# Mutating a minibinder against a DUF192 domain-containing protein

The target is a DUF192 domain-containing protein from a Rhodobiaceae bacterium.

Target sequence: MLIKFFLLFLFLYNNSVFAESYIKNLEIINDTGKLVQYHVEIAKTNEEQTKGLMHRLDLKKNGGMLFLFDTEKKASFWMKDTLIALDIIFINKNGSINKIHNNTRPKSLKRIKSKGEVLAVLEINAGEAIKNNIGYRSFIDLEKFISSY

Starting binder: VREQVLEELEGLPPEKAQEIRNLMEDVEANKAEMLKGEVFINRGGGPDTFEDVILAAAEQFIEFAEENPETSDRLKELFKAYLEELLEEYNQ

Predicted structure:
Amino acid sequence: MLIKFFLLFLFLYNNSVFAESYIKNLEIINDTGKLVQYHVEIAKTNEEQTKGLMHRLDLKKNGGMLFLFDTEKKASFWMKDTLIALDIIFINKNGSINKIHNNTRPKSLKRIKSKGEVLAVLEINAGEAIKNNIGYRSFIDLEKFISSY
Amino acid sequence: VREQVLEELEGLPPEKAQEIRNLMEDVEANKAEMLKGEVFINRGGGPDTFEDVILAAAEQFIEFAEENPETSDRLKELFKAYLEELLEEYNQ
Repeated sequence: MLIKFFLLFLFLYNNSVFAESYIKNLEIINDTGKLVQYHVEIAKTNEEQTKGLMHRLDLKKNGGMLFLFDTEKKASFWMKDTLIALDIIFINKNGSINKIHNNTRPKSLKRIKSKGEVLAVLEINAGEAIKNNIGYRSFIDLEKFISSY
Repeated sequence: VREQVLEELEGLPPEKAQEIRNLMEDVEANKAEMLKGEVFINRGGGPDTFEDVILAAAEQFIEFAEENPETSDRLKELFKAYLEELLEEYNQ
């Protein structure tokens, strides 16, 4: 009895402490050469990528989701069941920016497509890309991110 | 059927009518793009077929009608017919 309560307490405590530890730090070198950081959830499985940010009411400050593919692919995204406006950033395998779609309309069924094959897609709060000078000269070291994942 | 939907939307508050017009535009854009035969791997819950788009639109309209009780029975019937017409045109 007492040991079970202690283990349950450790479980609850650890889940509370580790909520932030399942979020990985993503570094972006922006258009001005400055480092910008986002704390992203990683969507890697088919189920995670299908769900995305659906039903979320907000993202934490500097939060986001990184969709990470095993191999390069042409990607198509939409805002179905997505209640917050986003910036959607398509990222080439080499870490350069493929496409930026700013300020999506929540719940829109419009398809937002990459310009060719990409290895990753970043979703962040609408307005973040402009605010932080994230544009087509920006860089994301996916190799470094994947090695620390 | 499209024009009849647009006429019936005039009975709603302008911002609510605009929500349905946006939905219609999104479905129509998907139809046009998918008819071109472009192939993409859909992520973020994206549609694999135009039928997936139609089902998503129907779901959104049902939710809209539940949230907006002033939605007329005529609008509900017309919107269903509108989606059926688009799907039929796509599959011809």

Every structure and effect described here is predicted, and none comes from a binding measurement.

## Trial 1: E33I + F40Y

How does the starting binder respond to E33I in helix 2 and F40Y in the loop that follows?

Result: The pair is predicted to weaken binding, so the starting design remains the running best. Binder Ile33 still touches target Lys113 but cannot form the salt bridge that Glu33 makes. Tyr40 keeps the ring contacts with target Lys74 and Lys113 and adds Ala75 and Ser76. The lost charge pair may outweigh this extra contact, although neither mutation is tested alone.

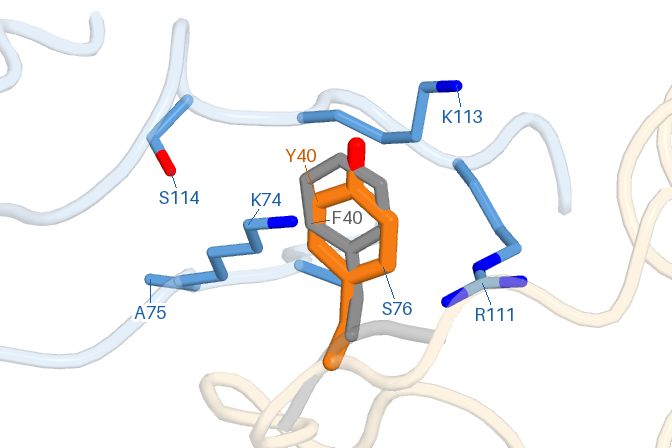
F40Y beside target Lys74, Ser76 and Lys113, with the old side chain gray, the new one orange and target residues blue. Here and below, any dashes link polar atoms that lie close in one sampled model; the discussion ignores those that don't recur across predictions.

## Trial 2: L23Q + A56E

What happens when two nonpolar helix positions turn polar through L23Q + A56E?

Result: Computed binding goes down. Binder Leu23 rests against target Leu109, which Gln23 only grazes. Glu56 keeps alanine's contacts with target Trp78, Lys80 and Leu109 and gains a salt bridge to Lys80, but it also approaches the negative Asp81. Repulsion and poorer hydrophobic contact could both contribute.

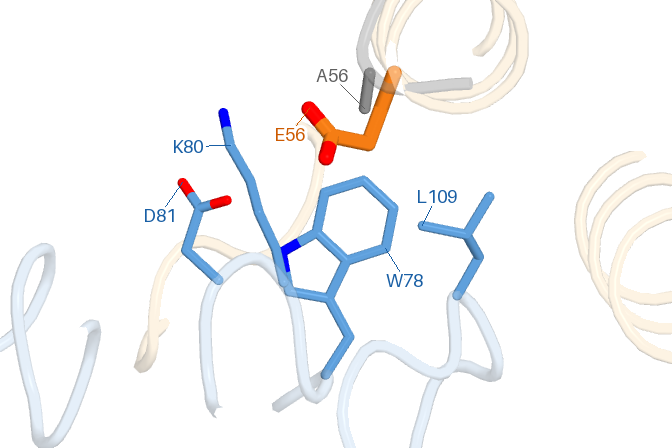
A56E among target Trp78, Lys80, Asp81 and Leu109.

## Trial 3: F40N + Q60Y

F40N + Q60Y removes an aromatic ring from the loop and adds one to helix 3. What follows?

Result: Predicted binding is about the same, and the running best stays. Binder Asn40 loses phenylalanine's contacts with target Lys74 and Lys113. Tyr60 lies against target Lys107, giving up glutamine's hydrogen bond to that residue's backbone and its contact with Leu109. The contacts do not show why these losses cost so little.

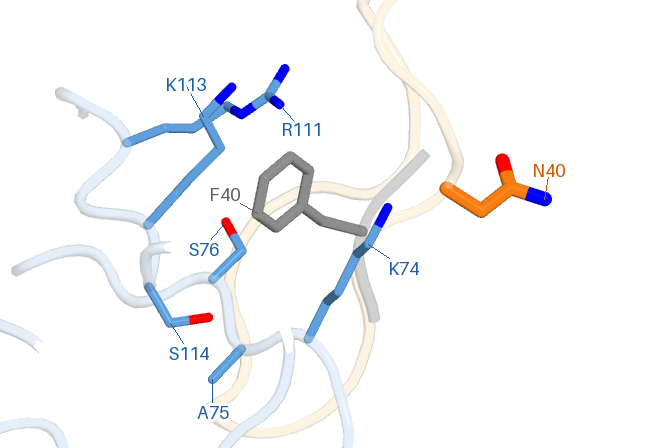
F40N near target Lys74, Ser76 and Lys113.

## Trial 4: N22D + K31F + I41L

What is the effect of N22D and K31F in helix 2, together with I41L in the loop?

Result: Expected affinity is essentially unchanged, and the mutations are not kept. Binder residue 22 still touches target Arg105, while residue 31 has no lasting target contact in either form. Leu41, like isoleucine, meets target Lys73 and hydrogen-bonds to Lys74 and Ser76. Those bonds join backbone to backbone, so a similar side chain can plausibly stand in.

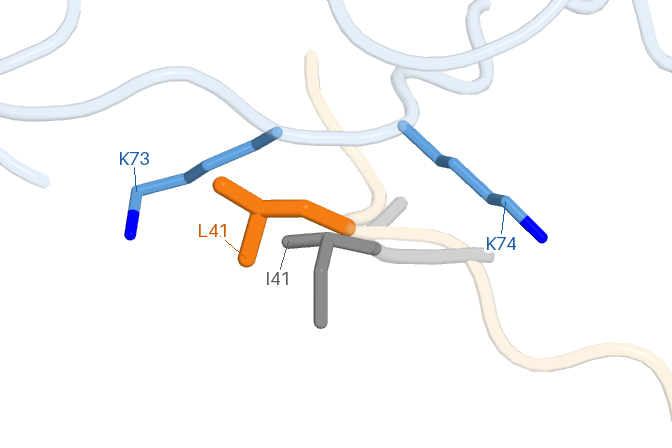
I41L beside target Lys73 and Lys74.

## Trial 5: D26L + A57Y

How does the binder fare with D26L in helix 2 and A57Y in helix 3?

Result: It underperforms the running best in silico. Binder Asp26 forms a salt bridge with target Arg105 and hydrogen bonds with Ser108 and the Leu109 backbone. Leucine's side chain can make none of these and touches only Lys110. Binder Tyr57 picks up a hydrogen bond to the target Leu109 backbone, but apparently does not make up for the lost polar network.

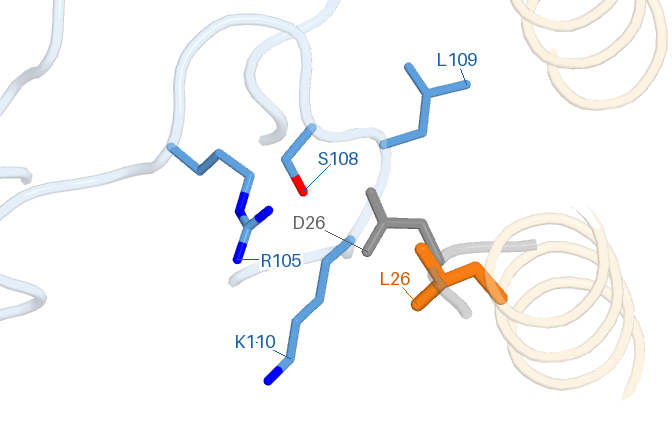
D26L with target Arg105, Ser108, Leu109 and Lys110.

## Trial 6: R43Q + A56V + Q60P

What comes of combining R43Q in the loop with A56V and Q60P in helix 3?

Result: The combination is expected to reduce affinity sharply. Binder Pro60 loses glutamine's contacts with target Lys107 and Leu109, and proline may also distort the helix. Gln43 keeps a backbone bond to target Ser76 but lacks arginine's hydrogen bond to Asn46. Val56 retains alanine's partners. Proline is a reasonable suspect, though its effect is not isolated.

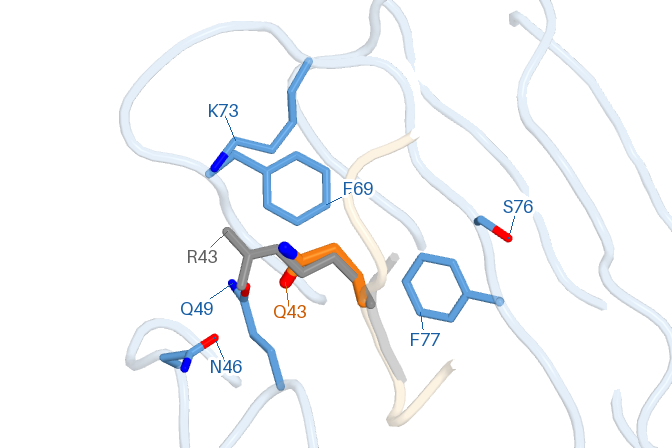
R43Q among target Asn46, Gln49, Phe69 and Phe77.

## Trial 7: N30K + E38P + V39L

How does binding change with N30K in helix 2 and E38P + V39L in the loop?

Result: The predicted effect is strongly negative, and the variant cannot be placed reliably on the target. In the running best, binder Asn30 hydrogen-bonds to the target Leu109 backbone, Glu38 pairs with target Lys113, and Val39 only brushes target Lys74. Adding a positive charge and removing a negative one may suit this basic surface poorly.

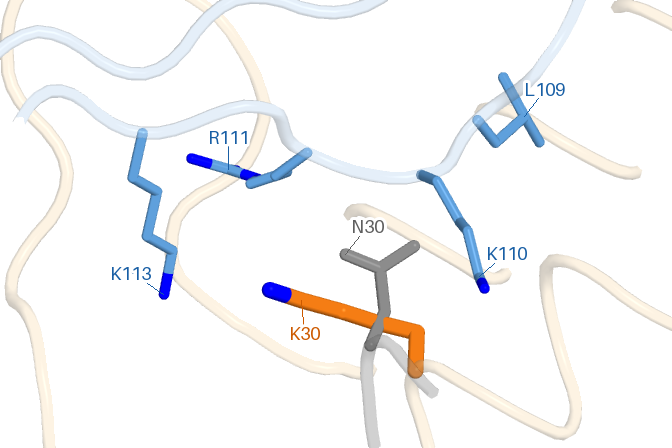
N30K near target Leu109, Lys110, Arg111 and Lys113.

## Trial 8: L23I + G44L + Q60I

L23I + G44L + Q60I places branched hydrophobic side chains in helix 2, the loop and helix 3. What is the outcome?

Result: These mutations are predicted to weaken binding. Binder Ile23 loses contact with target Leu109, while Ile60 keeps that contact but forfeits the hydrogen bond to Lys107. Leu44 reaches target Phe77, but glycine's backbone bond to Gln49 disappears. Each position gives something up, so the cost may be shared.

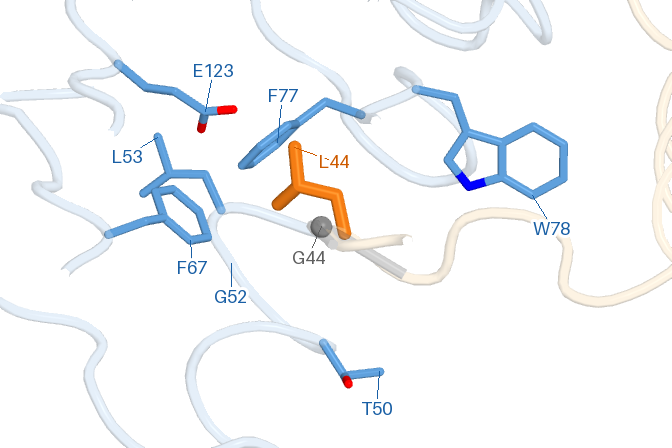
G44L near target Thr50, Phe77 and Trp78.

## Trial 9: D26E + E33M + D52E

What do D26E and E33M in helix 2 do alongside D52E in helix 3?

Result: Computed binding goes down steeply. Binder Glu26 preserves aspartate's salt bridge and hydrogen bonds. Met33 touches target Arg111 and Lys113 without the former salt bridge, and Glu52 loses a faint contact with target Trp78. Elsewhere, binder Asn22 leaves target Arg105, while binder Glu63 gains a salt bridge to target Lys107. These mixed changes do not explain so large a drop.

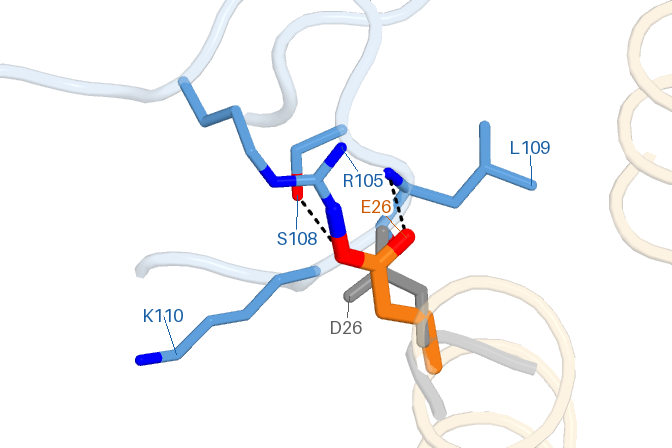
D26E with target Arg105, Ser108, Leu109 and Lys110.

## Trial 10: N30R + A57R + E63D

How does N30R + A57R + E63D, spanning helices 2 and 3, compare with the running best?

Result: It underperforms by a wide margin in silico, with no dependable bound arrangement. Binder Asn30 and Ala57 both sit near target Leu109, in a stretch rich in lysine and arginine, so arginines there could bring crowding and repulsion. Asp63 retains the negative charge that Glu63 holds near target Asp81.

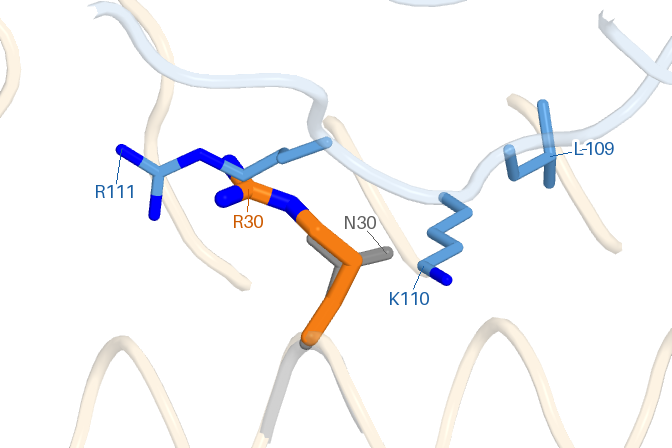
N30R, overlaid on the earlier design's pose, near target Leu109, Lys110 and Arg111.

## Trial 11: I41V + D52N + A56F

What follows from I41V in the loop with D52N + A56F in helix 3?

Result: The set is expected to reduce affinity. Binder Val41 and Phe56 keep their predecessors' partners, and Asn52 loses only a glancing contact with target Trp78. In the loop, however, binder Arg43 and Gly45 lose their hydrogen bonds to target Asn46 and Trp78, respectively. The bulky Phe56 beside Trp78 might disturb this region, but the cause is uncertain.

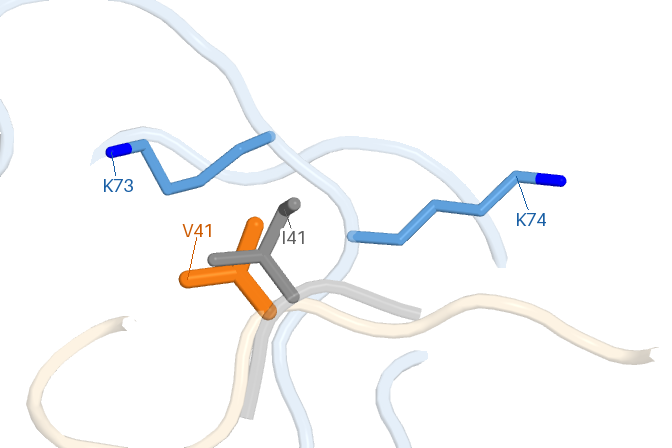
I41V beside target Lys73 and Lys74.

## Trial 12: E33R + I41D

E33R + I41D reverses a charge in helix 2 and adds an acid to the loop. How does binding respond?

Result: The predicted effect is negative. Binder Asp41 keeps the backbone bonds and gains a salt bridge with target Lys73. Arg33 loses the salt bridge to target Lys113 and brings positive charge close to Lys110, which may outweigh the gain.

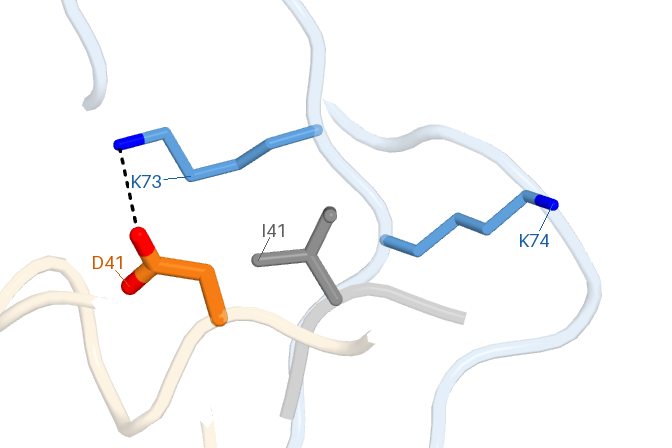
I41D beside target Lys73 and Lys74.

## Trial 13: F40W + I41L + P47S

What happens when the loop alone changes, through F40W + I41L + P47S?

Result: Computed binding holds roughly level, leaving the starting design as the running best. Binder Trp40 touches only target Lys113, Leu41 retains only its backbone bond to target Ser76, and Ser47 loses proline's contacts with target Trp78 and Arg111. A new salt bridge between binder Arg43 and target Glu123 may help compensate.

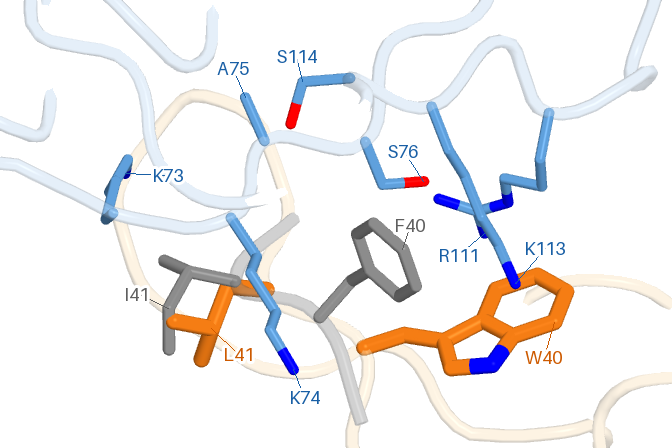
F40W + I41L near target Lys73, Lys74, Ser76 and Lys113.

## Trial 14: D52I + L55E + K80E

What is the effect of D52I and L55E in helix 3, together with K80E in the binder's helix 4?

Result: The set is predicted to strengthen binding and becomes the running best. Binder Ile52 rests against target Trp78, which aspartate only grazes. Binder positions 55 and 80 have no lasting target contact before or after, but their glutamates make the binder more negative. Either the hydrophobic contact or longer-range attraction to the basic site could account for the gain.

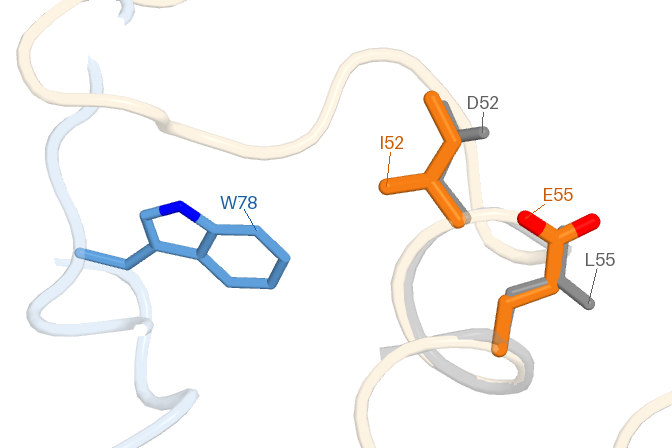
D52I + L55E with target Trp78.

## Trial 15: A32E + I52D

A32E + I52D adds a glutamate to helix 2 and restores the original aspartate in helix 3. How does it fare?

Result: It outperforms the running best in silico and replaces it, carrying L55E + K80E forward. Binder Glu32 makes no persistent target contact, and Asp52 only skims target Trp78 and Arg111, so isoleucine's closer contact appears dispensable. Elsewhere, binder Asn30 gains a hydrogen bond to the target Arg111 backbone and Glu38 pairs with target Lys74, while binder Glu33 loses its salt bridge. Added negative charge is again a plausible explanation.

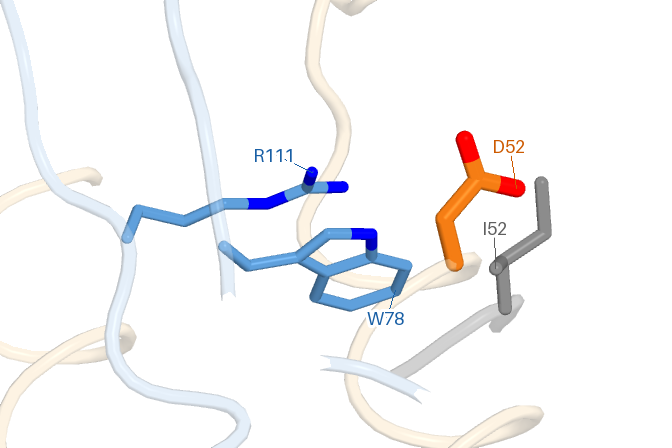
I52D near target Trp78 and Arg111.

## Trial 16: E38R + R43I + A56L

What comes of E38R and R43I in the loop, with A56L in helix 3?

Result: The mutations are expected to reduce affinity greatly, and no trustworthy complex emerges. In the running best, binder Glu38 pairs with target Lys74, while Arg43 pairs with target Glu123 and hydrogen-bonds to the backbones of Gln49 and Thr50. The new side chains can form neither salt bridge, and binder Leu56 may crowd the site beside target Trp78.

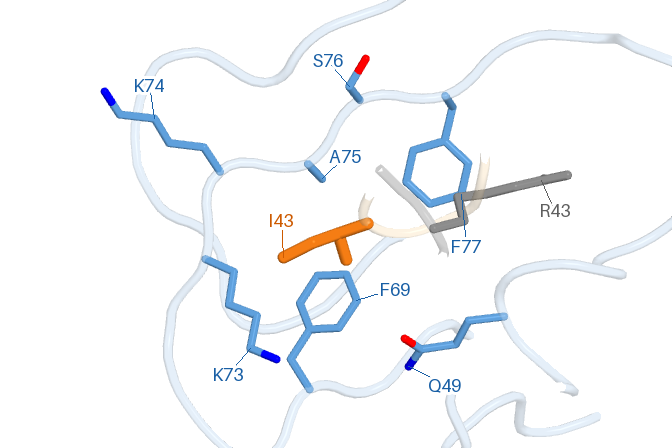
R43I among target Gln49, Phe69, Ser76 and Phe77.

## Trial 17: F40N + Q60V

How does F40N behave when its partner in helix 3 is Q60V?

Result: Computed binding goes down sharply, and the running best stands. Binder Asn40 touches target Ser76 in place of Lys74, Ala75 and Lys113. Val60 keeps contact with target Leu109 but loses the hydrogen bond to Lys107. F40N is tolerated in trial 3, so the difference may lie in valine, which suits helices poorly, or in the changed background.

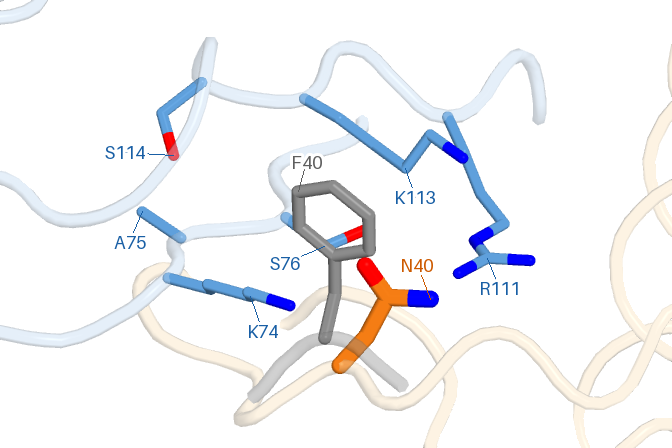
F40N near target Lys74, Ala75, Ser76 and Lys113.

## The final design

The best design overall comes from trial 15. It differs from the start by A32E + L55E + K80E and is predicted to bind far more strongly.

Final sequence: VREQVLEELEGLPPEKAQEIRNLMEDVEANKEEMLKGEVFINRGGGPDTFEDVIEAAAEQFIEFAEENPETSDRLKELFEAYLEELLEEYNQ

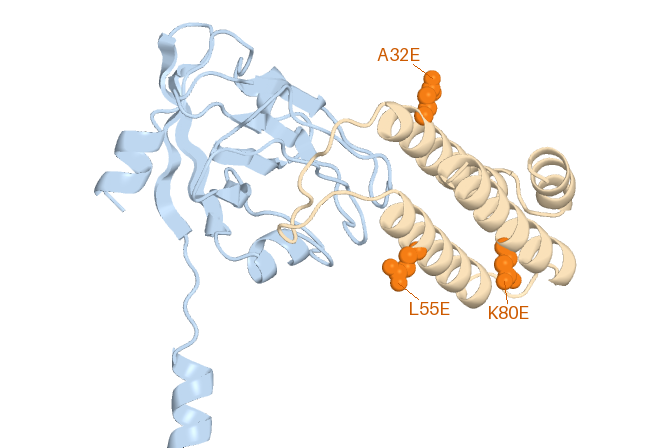
The final complex, with the target pale blue, the binder pale orange and the side chains of A32E + L55E + K80E as orange spheres.

## What this target wants from a binder

The predictions favor keeping the contacting side chains and adding negative charge outside the direct interface, probably because the site is rich in lysine and arginine. Every trial combines mutations, so preferences at single positions remain inferences.

On helix 2, the favored binder has Asp26 for target Arg105 and Ser108, a neutral Asn30 for the target backbone, and a hydrophobic Leu23 for target Leu109. On helix 3, it has a small Ala56 beside target Trp78, an acidic Glu59 for target Lys80, and Gln60 to hydrogen-bond to the target Lys107 backbone. In the loop, it pairs Glu38 with target Lys74 and Arg43 with target Glu123. Binder position 41 bonds through its backbone and accepts isoleucine or leucine, while Phe40 is replaceable in some combinations.

The predictions disfavor sets that put positive charge at binder positions 30, 33, 38 or 57, introduce proline at 38 or 60, enlarge Gly44 or Ala56, or replace Asp26, Glu33 or Arg43. Acids placed directly in the interface bring no assured benefit: A56E and I41D each add a salt bridge, yet both belong to variants with weaker predicted binding.